# Substitutions in a minibinder against a bacterial Roadblock/LAMTOR2 domain-containing protein

Target sequence: MSFEEILQSIVDDCGGGCGAALMGLDGVAIATASPSVGIAADDPLEGDVTNAGIEFGRILVEMTKASDSLGTGPLREAVISLARVTLIFHGVDEELILALALRPDGNLGKARYLIRRNLPGIRAEL

Starting minibinder, 65 residues: GDAELERKMQALLQRLRKKYNLTDDEYQIAARFVKRLFDVLKAVDPDGKAIEIEFELAPDANANQ

Co-folded model of the target and the binder:
């Protein structure tokens, strides 16, 4: 199963999923997914929100790499709630982070569960 | 606005400091990352209507067993 297939299953199953990405240190996504049932509306992630998500991801990966200096251990999860979207970031390893975007009424608890359930599969494909 | 975002940022930093028992040097490092996150947040929501940032670090895997 590819990274995109795993991300696709998370987006489609979590309720309110707007998109997902697996991102590296430079903020470049190595895999992305959008909902299979397309929405005819405009981009549910505005360009400035998408750019912010990339910047959040870059900062969070840098924080994870600095964790030896912090004495805190790596980032497990960050949740950033914006006006029109909730962003969930989950550490995959020292260089990769999973980002998931949900509608504000999305099921955050289910999204967390689906991410955690799929982490072993993502790590196995590395 | 800016005052609201500053208060939220300081509250997050104090929660991290307390939860992870950060030294002064560790706090300053964490604060630099948190400040960068809030700069991005302010750019996305300049009116200060952004809701929340919450972190979970993995400080001790043995404590979760």
């Amino acid at each position: 199963m590819s990274f995109e297939e795993i991300l696709q299953s998370i987006v489609d199953d979590c309720g309110g999923g707007c998109g997902a990405a697996l991102m590296g240190l430079d903020g470049v996504a190595i895999a992305t997914a959008s909902p299979s049932v397309g929405i005819a509306a405009d981009d549910p992630l505005e360009g400035d929100v998408t750019n912010a998500g990339i910047e959040f991801g870059r900062i969070l990966v840098e924080m994870t790499k600095a964790s030896d200096s912090l004495g805190t251990g790596p980032l497990r999860e960050a949740v950033i709630s914006l006006a029109r979207v909730t962003l969930i970031f989950h550490g995959v390893d020292e260089e990769l982070i999973l980002a998931l975007a949900l509608r504000p009424d999305g099921n955050l608890g289910k999204a967390r569960y689906l991410i955690r359930r799929n982490l072993p599969g993502i790590r196995a494909e590395l | 606005g800016d005052a609201e975002l500053e208060r939220k940022m300081q509250a997050l930093l104090q929660r991290l400091r307390k939860k992870y028992n950060l030294t002064d040097d560790e706090y300053q490092i964490a604060a630099r990352f948190v400040k960068r996150l809030f700069d991005v947040l302010k750019a996305v929501d300049p009116d200060g209507k952004a809701i929340e940032i919450e972190f979970e670090l993995a400080p001790d895997a043995n404590a979760n067993q």

The site on the Roadblock/LAMTOR2 domain-containing protein comprised a helical face, a neighbouring strand and the loop between them. In the starting design, binder helix 2 laid Phe33, Leu37, Val40 and Leu41 along a largely hydrophobic surface that included target Phe56, Ile59, Leu60 and Met63. The binder's strand, from Glu52 to Ala58, made backbone hydrogen bonds with the target strand between Pro74 and Ser81, while Tyr20 of binder helix 1 rested on Thr72 in the target loop.

All structures and changes in binding were predicted computationally, and none was measured experimentally. Each mutant was made from, and compared with, the best design at that point, termed the incumbent.

## The binder strand and the middle of helix 2

The F55I mutant outperformed the starting design in predicted binding and became the incumbent. Phe55, on the binder strand, had lain against target Leu60, Met63 and Ala78, whereas Ile55 only grazed target Leu75, Glu77 and Ala78. These lighter contacts did not explain the gain. A β-branched residue may have suited the strand better, or the ring may have crowded the space between the target's helix and strand.

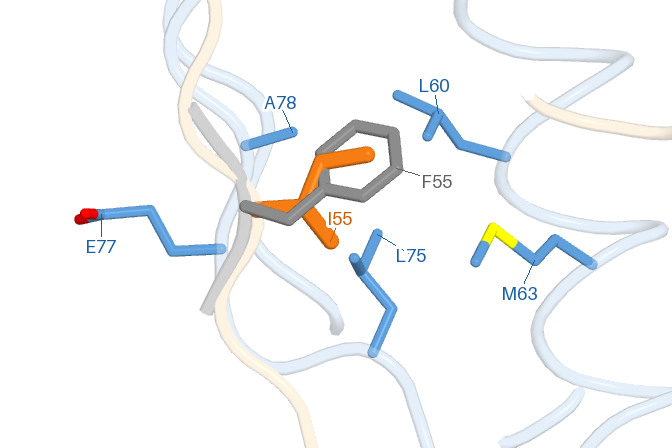
F55I is shown with the old side chain in gray, the new one in orange, and target Leu60, Met63, Leu75, Glu77 and Ala78 in blue. The close-ups each come from a single predicted structure, whose polar contacts are dashed; the discussion ignores those that don't recur across predictions.

With F33Y, predicted binding held roughly steady, and the incumbent was kept. On binder helix 2, tyrosine met the same target residues as phenylalanine: Ile59, Glu62, Met63 and Ala66. Elsewhere, binder Val44 gained contact with target Val49 and Leu82, and binder Ala58 with target Arg76. The shared aromatic ring probably did the work, with the hydroxyl adding no evident benefit.

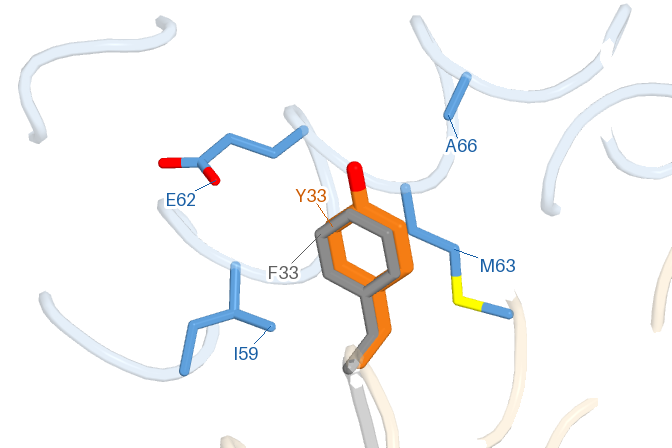
F33Y is shown with target Ile59, Glu62, Met63 and Ala66.

Relative to the incumbent, L37A made the modelled interaction weaker and was not retained. Leu37 of binder helix 2 had spanned target Phe56, Ile59 and Leu60, but alanine reached only Phe56, and binder Val40 lost its contact with that ring. New contacts, including binder Leu41 with target Leu82 and binder Ile53 with target Phe56, did not compensate. A methyl group was presumably too small to cover this hydrophobic patch.

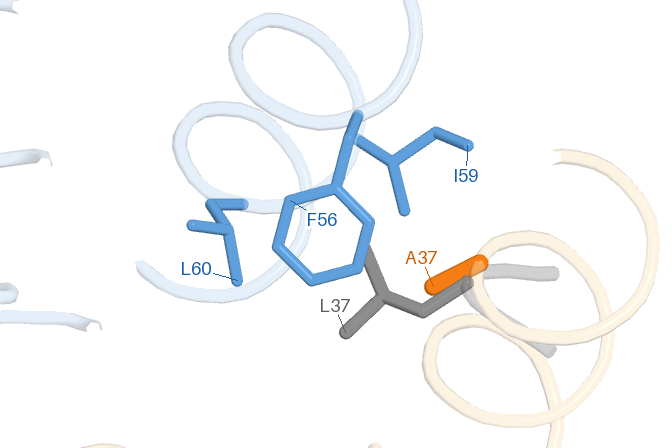
L37A is shown with target Phe56, Ile59 and Leu60.

The L37W mutant's computed binding fell far below the incumbent's, so Leu37 stayed. Tryptophan touched target Phe56, Ile59 and Leu60 just as leucine had, and the contacts alone did not account for the loss. Together with the alanine result, this suggested a space of limited size, which leucine filled and in which a rigid indole fitted poorly.

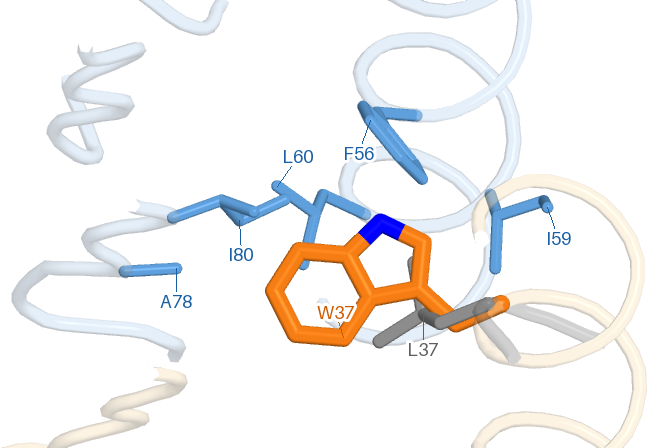
L37W is shown with target Phe56, Ile59, Leu60, Ala78 and Ile80.

Predicted binding worsened sharply with F33D, which was discarded. Of the target residues under the Phe33 ring, aspartate kept only Met63 and lost Ile59, Glu62 and Ala66. Binder Ile55 gained contact with target Met63, and binder Ala58 a backbone hydrogen bond with target Gly73, without offsetting the loss. Unlike tyrosine, aspartate removed the broad aromatic surface and placed a negative charge near target Glu62, and either effect could have been costly.

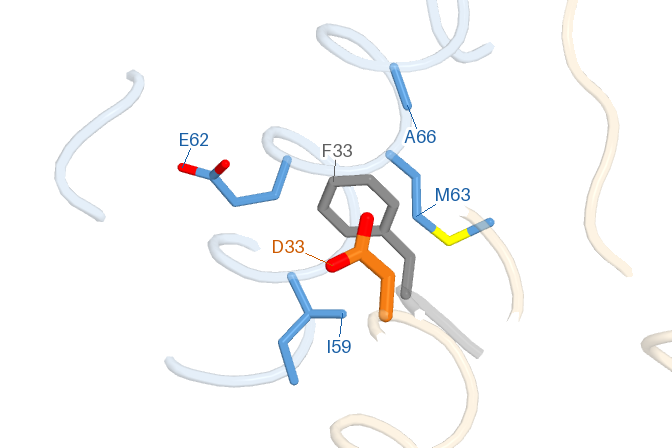
F33D is shown with target Ile59, Glu62, Met63 and Ala66.

## The target's Thr72 loop and the paired strands

D60G strengthened the predicted interaction relative to the incumbent and was carried forward, giving F55I/D60G. Asp60, in the loop after the binder strand, had made no persistent contact with the target, while Gly60 lightly brushed target Gly71, Thr72 and Gly73. Binder Ala58 gained a backbone hydrogen bond with target Gly73, and binder Leu57 and Val44 came against target Met63 and Leu82, respectively. Removing the aspartate may have let the end of the strand settle closer to the target loop.

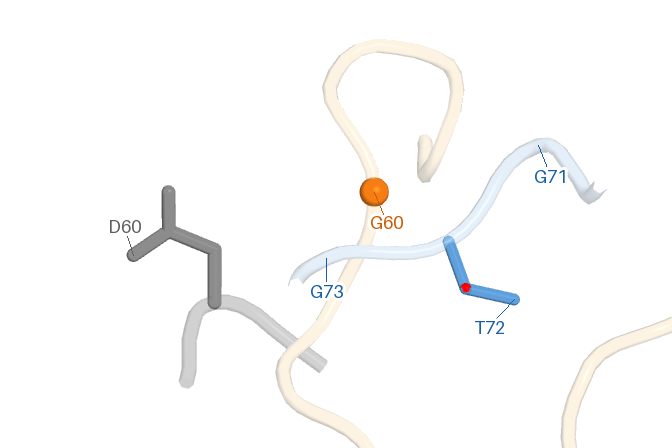
D60G is shown with target Gly71, Thr72 and Gly73, with the earlier binder superimposed on the new pose.

The I53E mutant greatly underperformed the incumbent in predicted binding and was dropped. Ile53, on the binder strand, had rested against target Ile80. The mutant could not be placed reliably on the target, so its contacts were unknown. A plausible cause was the cost of burying a carboxylate where hydrophobic side chains had met.

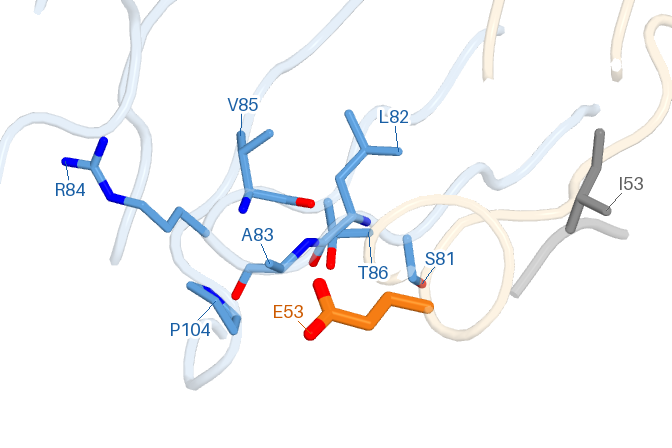
I53E is shown superimposed on the earlier design's pose, with target residues including Ser81, Leu82, Ala83 and Arg84.

Modelled binding was essentially unchanged with G60Q, and Gly60 remained. Glutamine lay against target Gly71 and Thr72, making fuller contact than glycine had. Because a much larger residue did about as well, the earlier gain at this binder position probably owed more to losing aspartate than to the flexibility of glycine.

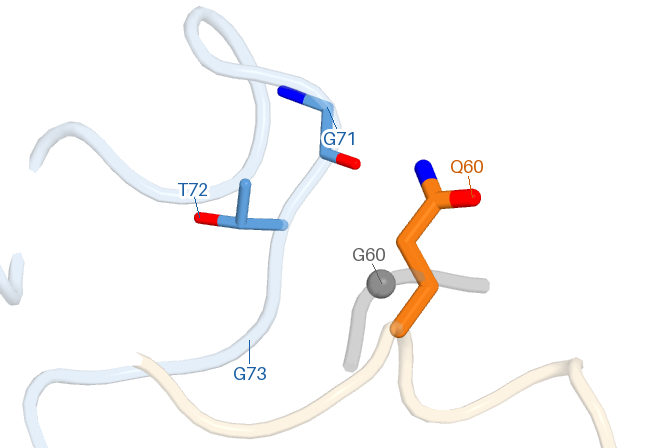
G60Q is shown with target Gly71, Thr72 and Gly73.

Compared with the incumbent, Y20H made the computed interaction neither stronger nor weaker and was not adopted. Histidine preserved the contact between binder helix 1 and target Thr72, and binder Val44 gained one with target Val49. Either flat ring appeared sufficient to cover the threonine.

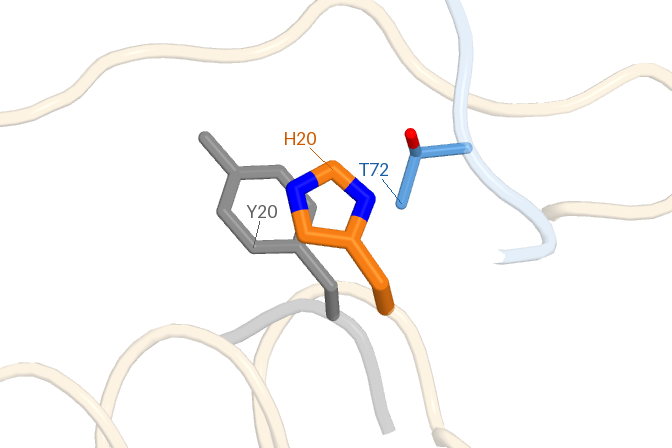
Y20H is shown with target Thr72.

The I53W mutant's predicted binding was far poorer than the incumbent's, and Ile53 was kept. No dependable bound arrangement emerged, leaving nothing to compare with the isoleucine's contact on target Ile80. Since tryptophan is largely nonpolar, charge could not explain both results at this binder position. The site more likely required a side chain that was compact as well as hydrophobic.

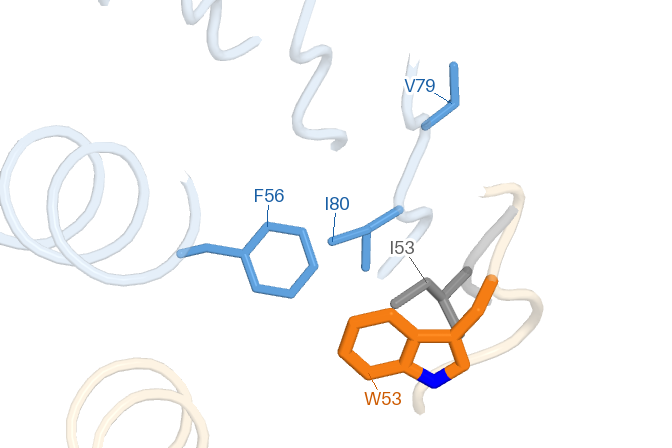
I53W is shown with target Phe56, Val79 and Ile80.

With I51K, predicted binding stayed about level, and the incumbent stood. Ile51, in the loop before the binder strand, had only skimmed target Ser81 and Leu82, and lysine kept a marginal contact with Ser81. Binder Ala50 lost contact with target Ala83, while binder Val44 gained one with target Val49. Such light involvement may explain why a charge was tolerated here.

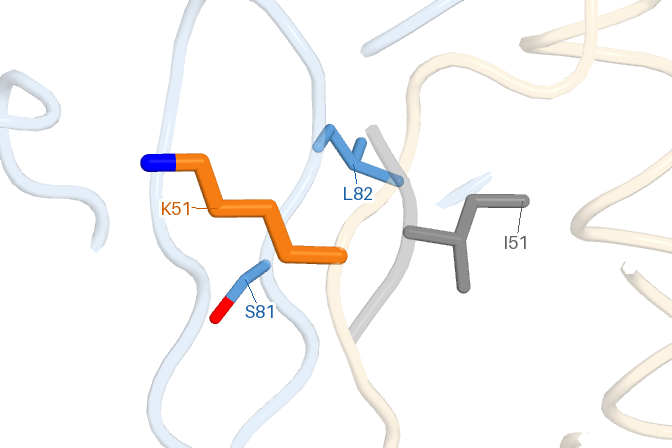
I51K is shown with target Ser81 and Leu82.

Relative to the incumbent, L57K made the modelled interaction much weaker and was set aside. Leu57, on the binder strand, had nestled among target Met63, Thr72 and Leu75. Lysine instead formed hydrogen bonds to target Ser67 and the backbone of target Leu70. Binder Ile29 also lost contact with target Ser69, and binder Pro59 lost its backbone hydrogen bond with target Gly73. The new polar bonds apparently could not repay the lost hydrophobic burial and the cost of taking a charged group out of water.

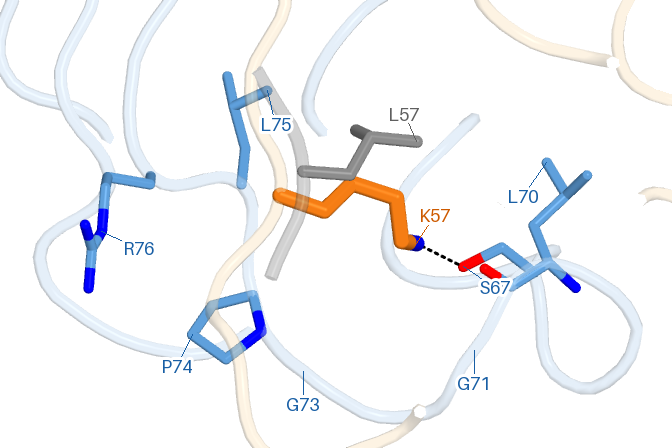
L57K is shown with target residues including Ser67, Leu70, Gly73 and Leu75.

## The C-terminal half of helix 2 and the pocket near target Leu75

The L41A mutant surpassed the incumbent in computed binding, and L41A/F55I/D60G took its place. Alanine on binder helix 2 retained the contact that leucine had made with target Phe56. Binder Asp45 came against target Ala83 and formed a hydrogen bond to its backbone, while binder Val44 drew back from target Leu82. The smaller side chain may have allowed the loop after helix 2 to approach the target. By contrast, the same truncation at binder position 37 had given up direct hydrophobic contacts.

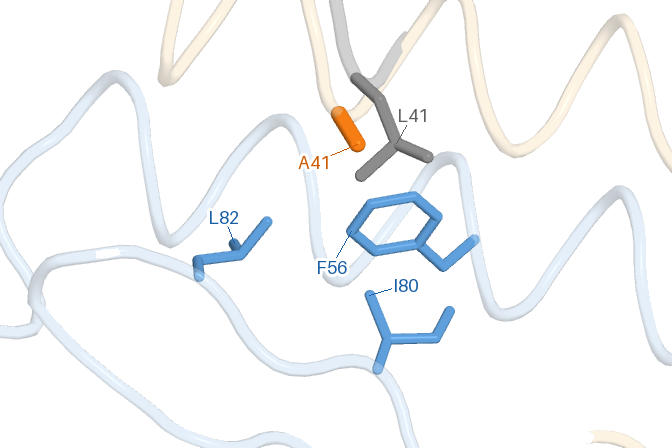
L41A is shown with target Phe56, Ile80 and Leu82.

Predicted binding held with R36E, and the incumbent kept Arg36. This arginine on binder helix 2 had leaned on target Ile59 and formed a salt bridge with target Glu62. Glutamate preserved the Ile59 contact but lost the bridge. Tolerance of a charge reversal suggested that the ion pair contributed little, as is common where water competes for both partners.

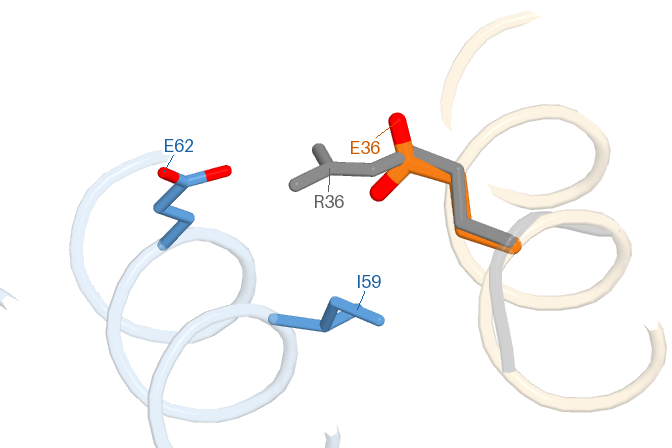
R36E is shown with target Ile59 and Glu62.

L57F left the predicted interaction about as strong as the incumbent's and was not carried forward. Phenylalanine kept the leucine's contacts with target Met63, Thr72 and Leu75 and extended to target Leu70, Gly73 and Pro74, while binder Glu26 reached target Gly71. Set beside the lysine result, this implied that the pocket favored nonpolar side chains and had room for a ring, although wider contact brought no clear advantage.

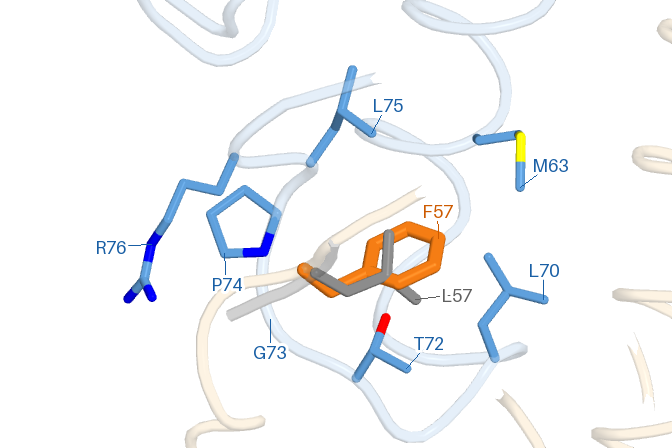
L57F is shown with target residues including Met63, Leu70, Thr72, Pro74 and Leu75.

The V44Q mutant's modelled binding paralleled that of the incumbent, which was retained. Val44, at the end of binder helix 2, had made only glancing contact with target Asp48, Val49, Ala52, Leu82 and Arg84. Glutamine lay more closely against all of these except Arg84 and formed a hydrogen bond to the backbone of target Asp48. The cost of ordering and desolvating a longer polar side chain may have cancelled these gains.

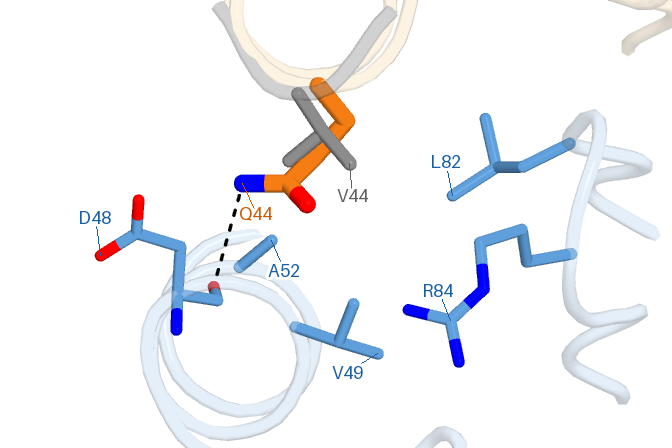
V44Q is shown with target Asp48, Val49, Ala52, Leu82 and Arg84.

## The interface as a whole

The best design overall was L41A/F55I/D60G. Its predicted binding was far better than that of the starting design, and its interface was modelled with confidence.

Final sequence: GDAELERKMQALLQRLRKKYNLTDDEYQIAARFVKRLFDVAKAVDPDGKAIEIEIELAPGANANQ

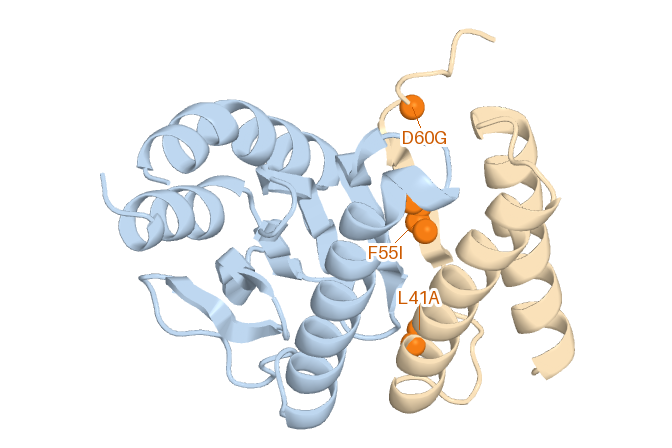
The final complex is shown with the target in pale blue, the binder in pale orange and the side chains that differ from the start as orange spheres.

The predictions favored a binder that paired its strand with the target backbone from Gly73 to Ser81 and covered the adjacent hydrophobic surface with well-fitted side chains. Among the binder positions tested, 33, 37, 53 and 57 carried the interface. The preferred residues were an aromatic at 33, over target Met63 and Ala66; leucine at 37, against target Phe56, Ile59 and Leu60; isoleucine at 53, beside target Ile80; and leucine or phenylalanine at 57, near target Leu75. Around these anchors, the models preferred alanine to leucine at binder position 41, isoleucine to phenylalanine at 55, and glycine or glutamine to aspartate at 60. Binder positions 20, 36, 44 and 51 each tolerated the one alternative tried.

The changes to avoid, according to the predictions, were charged side chains at binder positions 33, 53 and 57, tryptophan at 37 or 53, and truncation at 37. Additional contacts or hydrogen bonds did not by themselves improve computed binding, which appeared to depend more on matching the size and polarity of each side chain to its place on the target.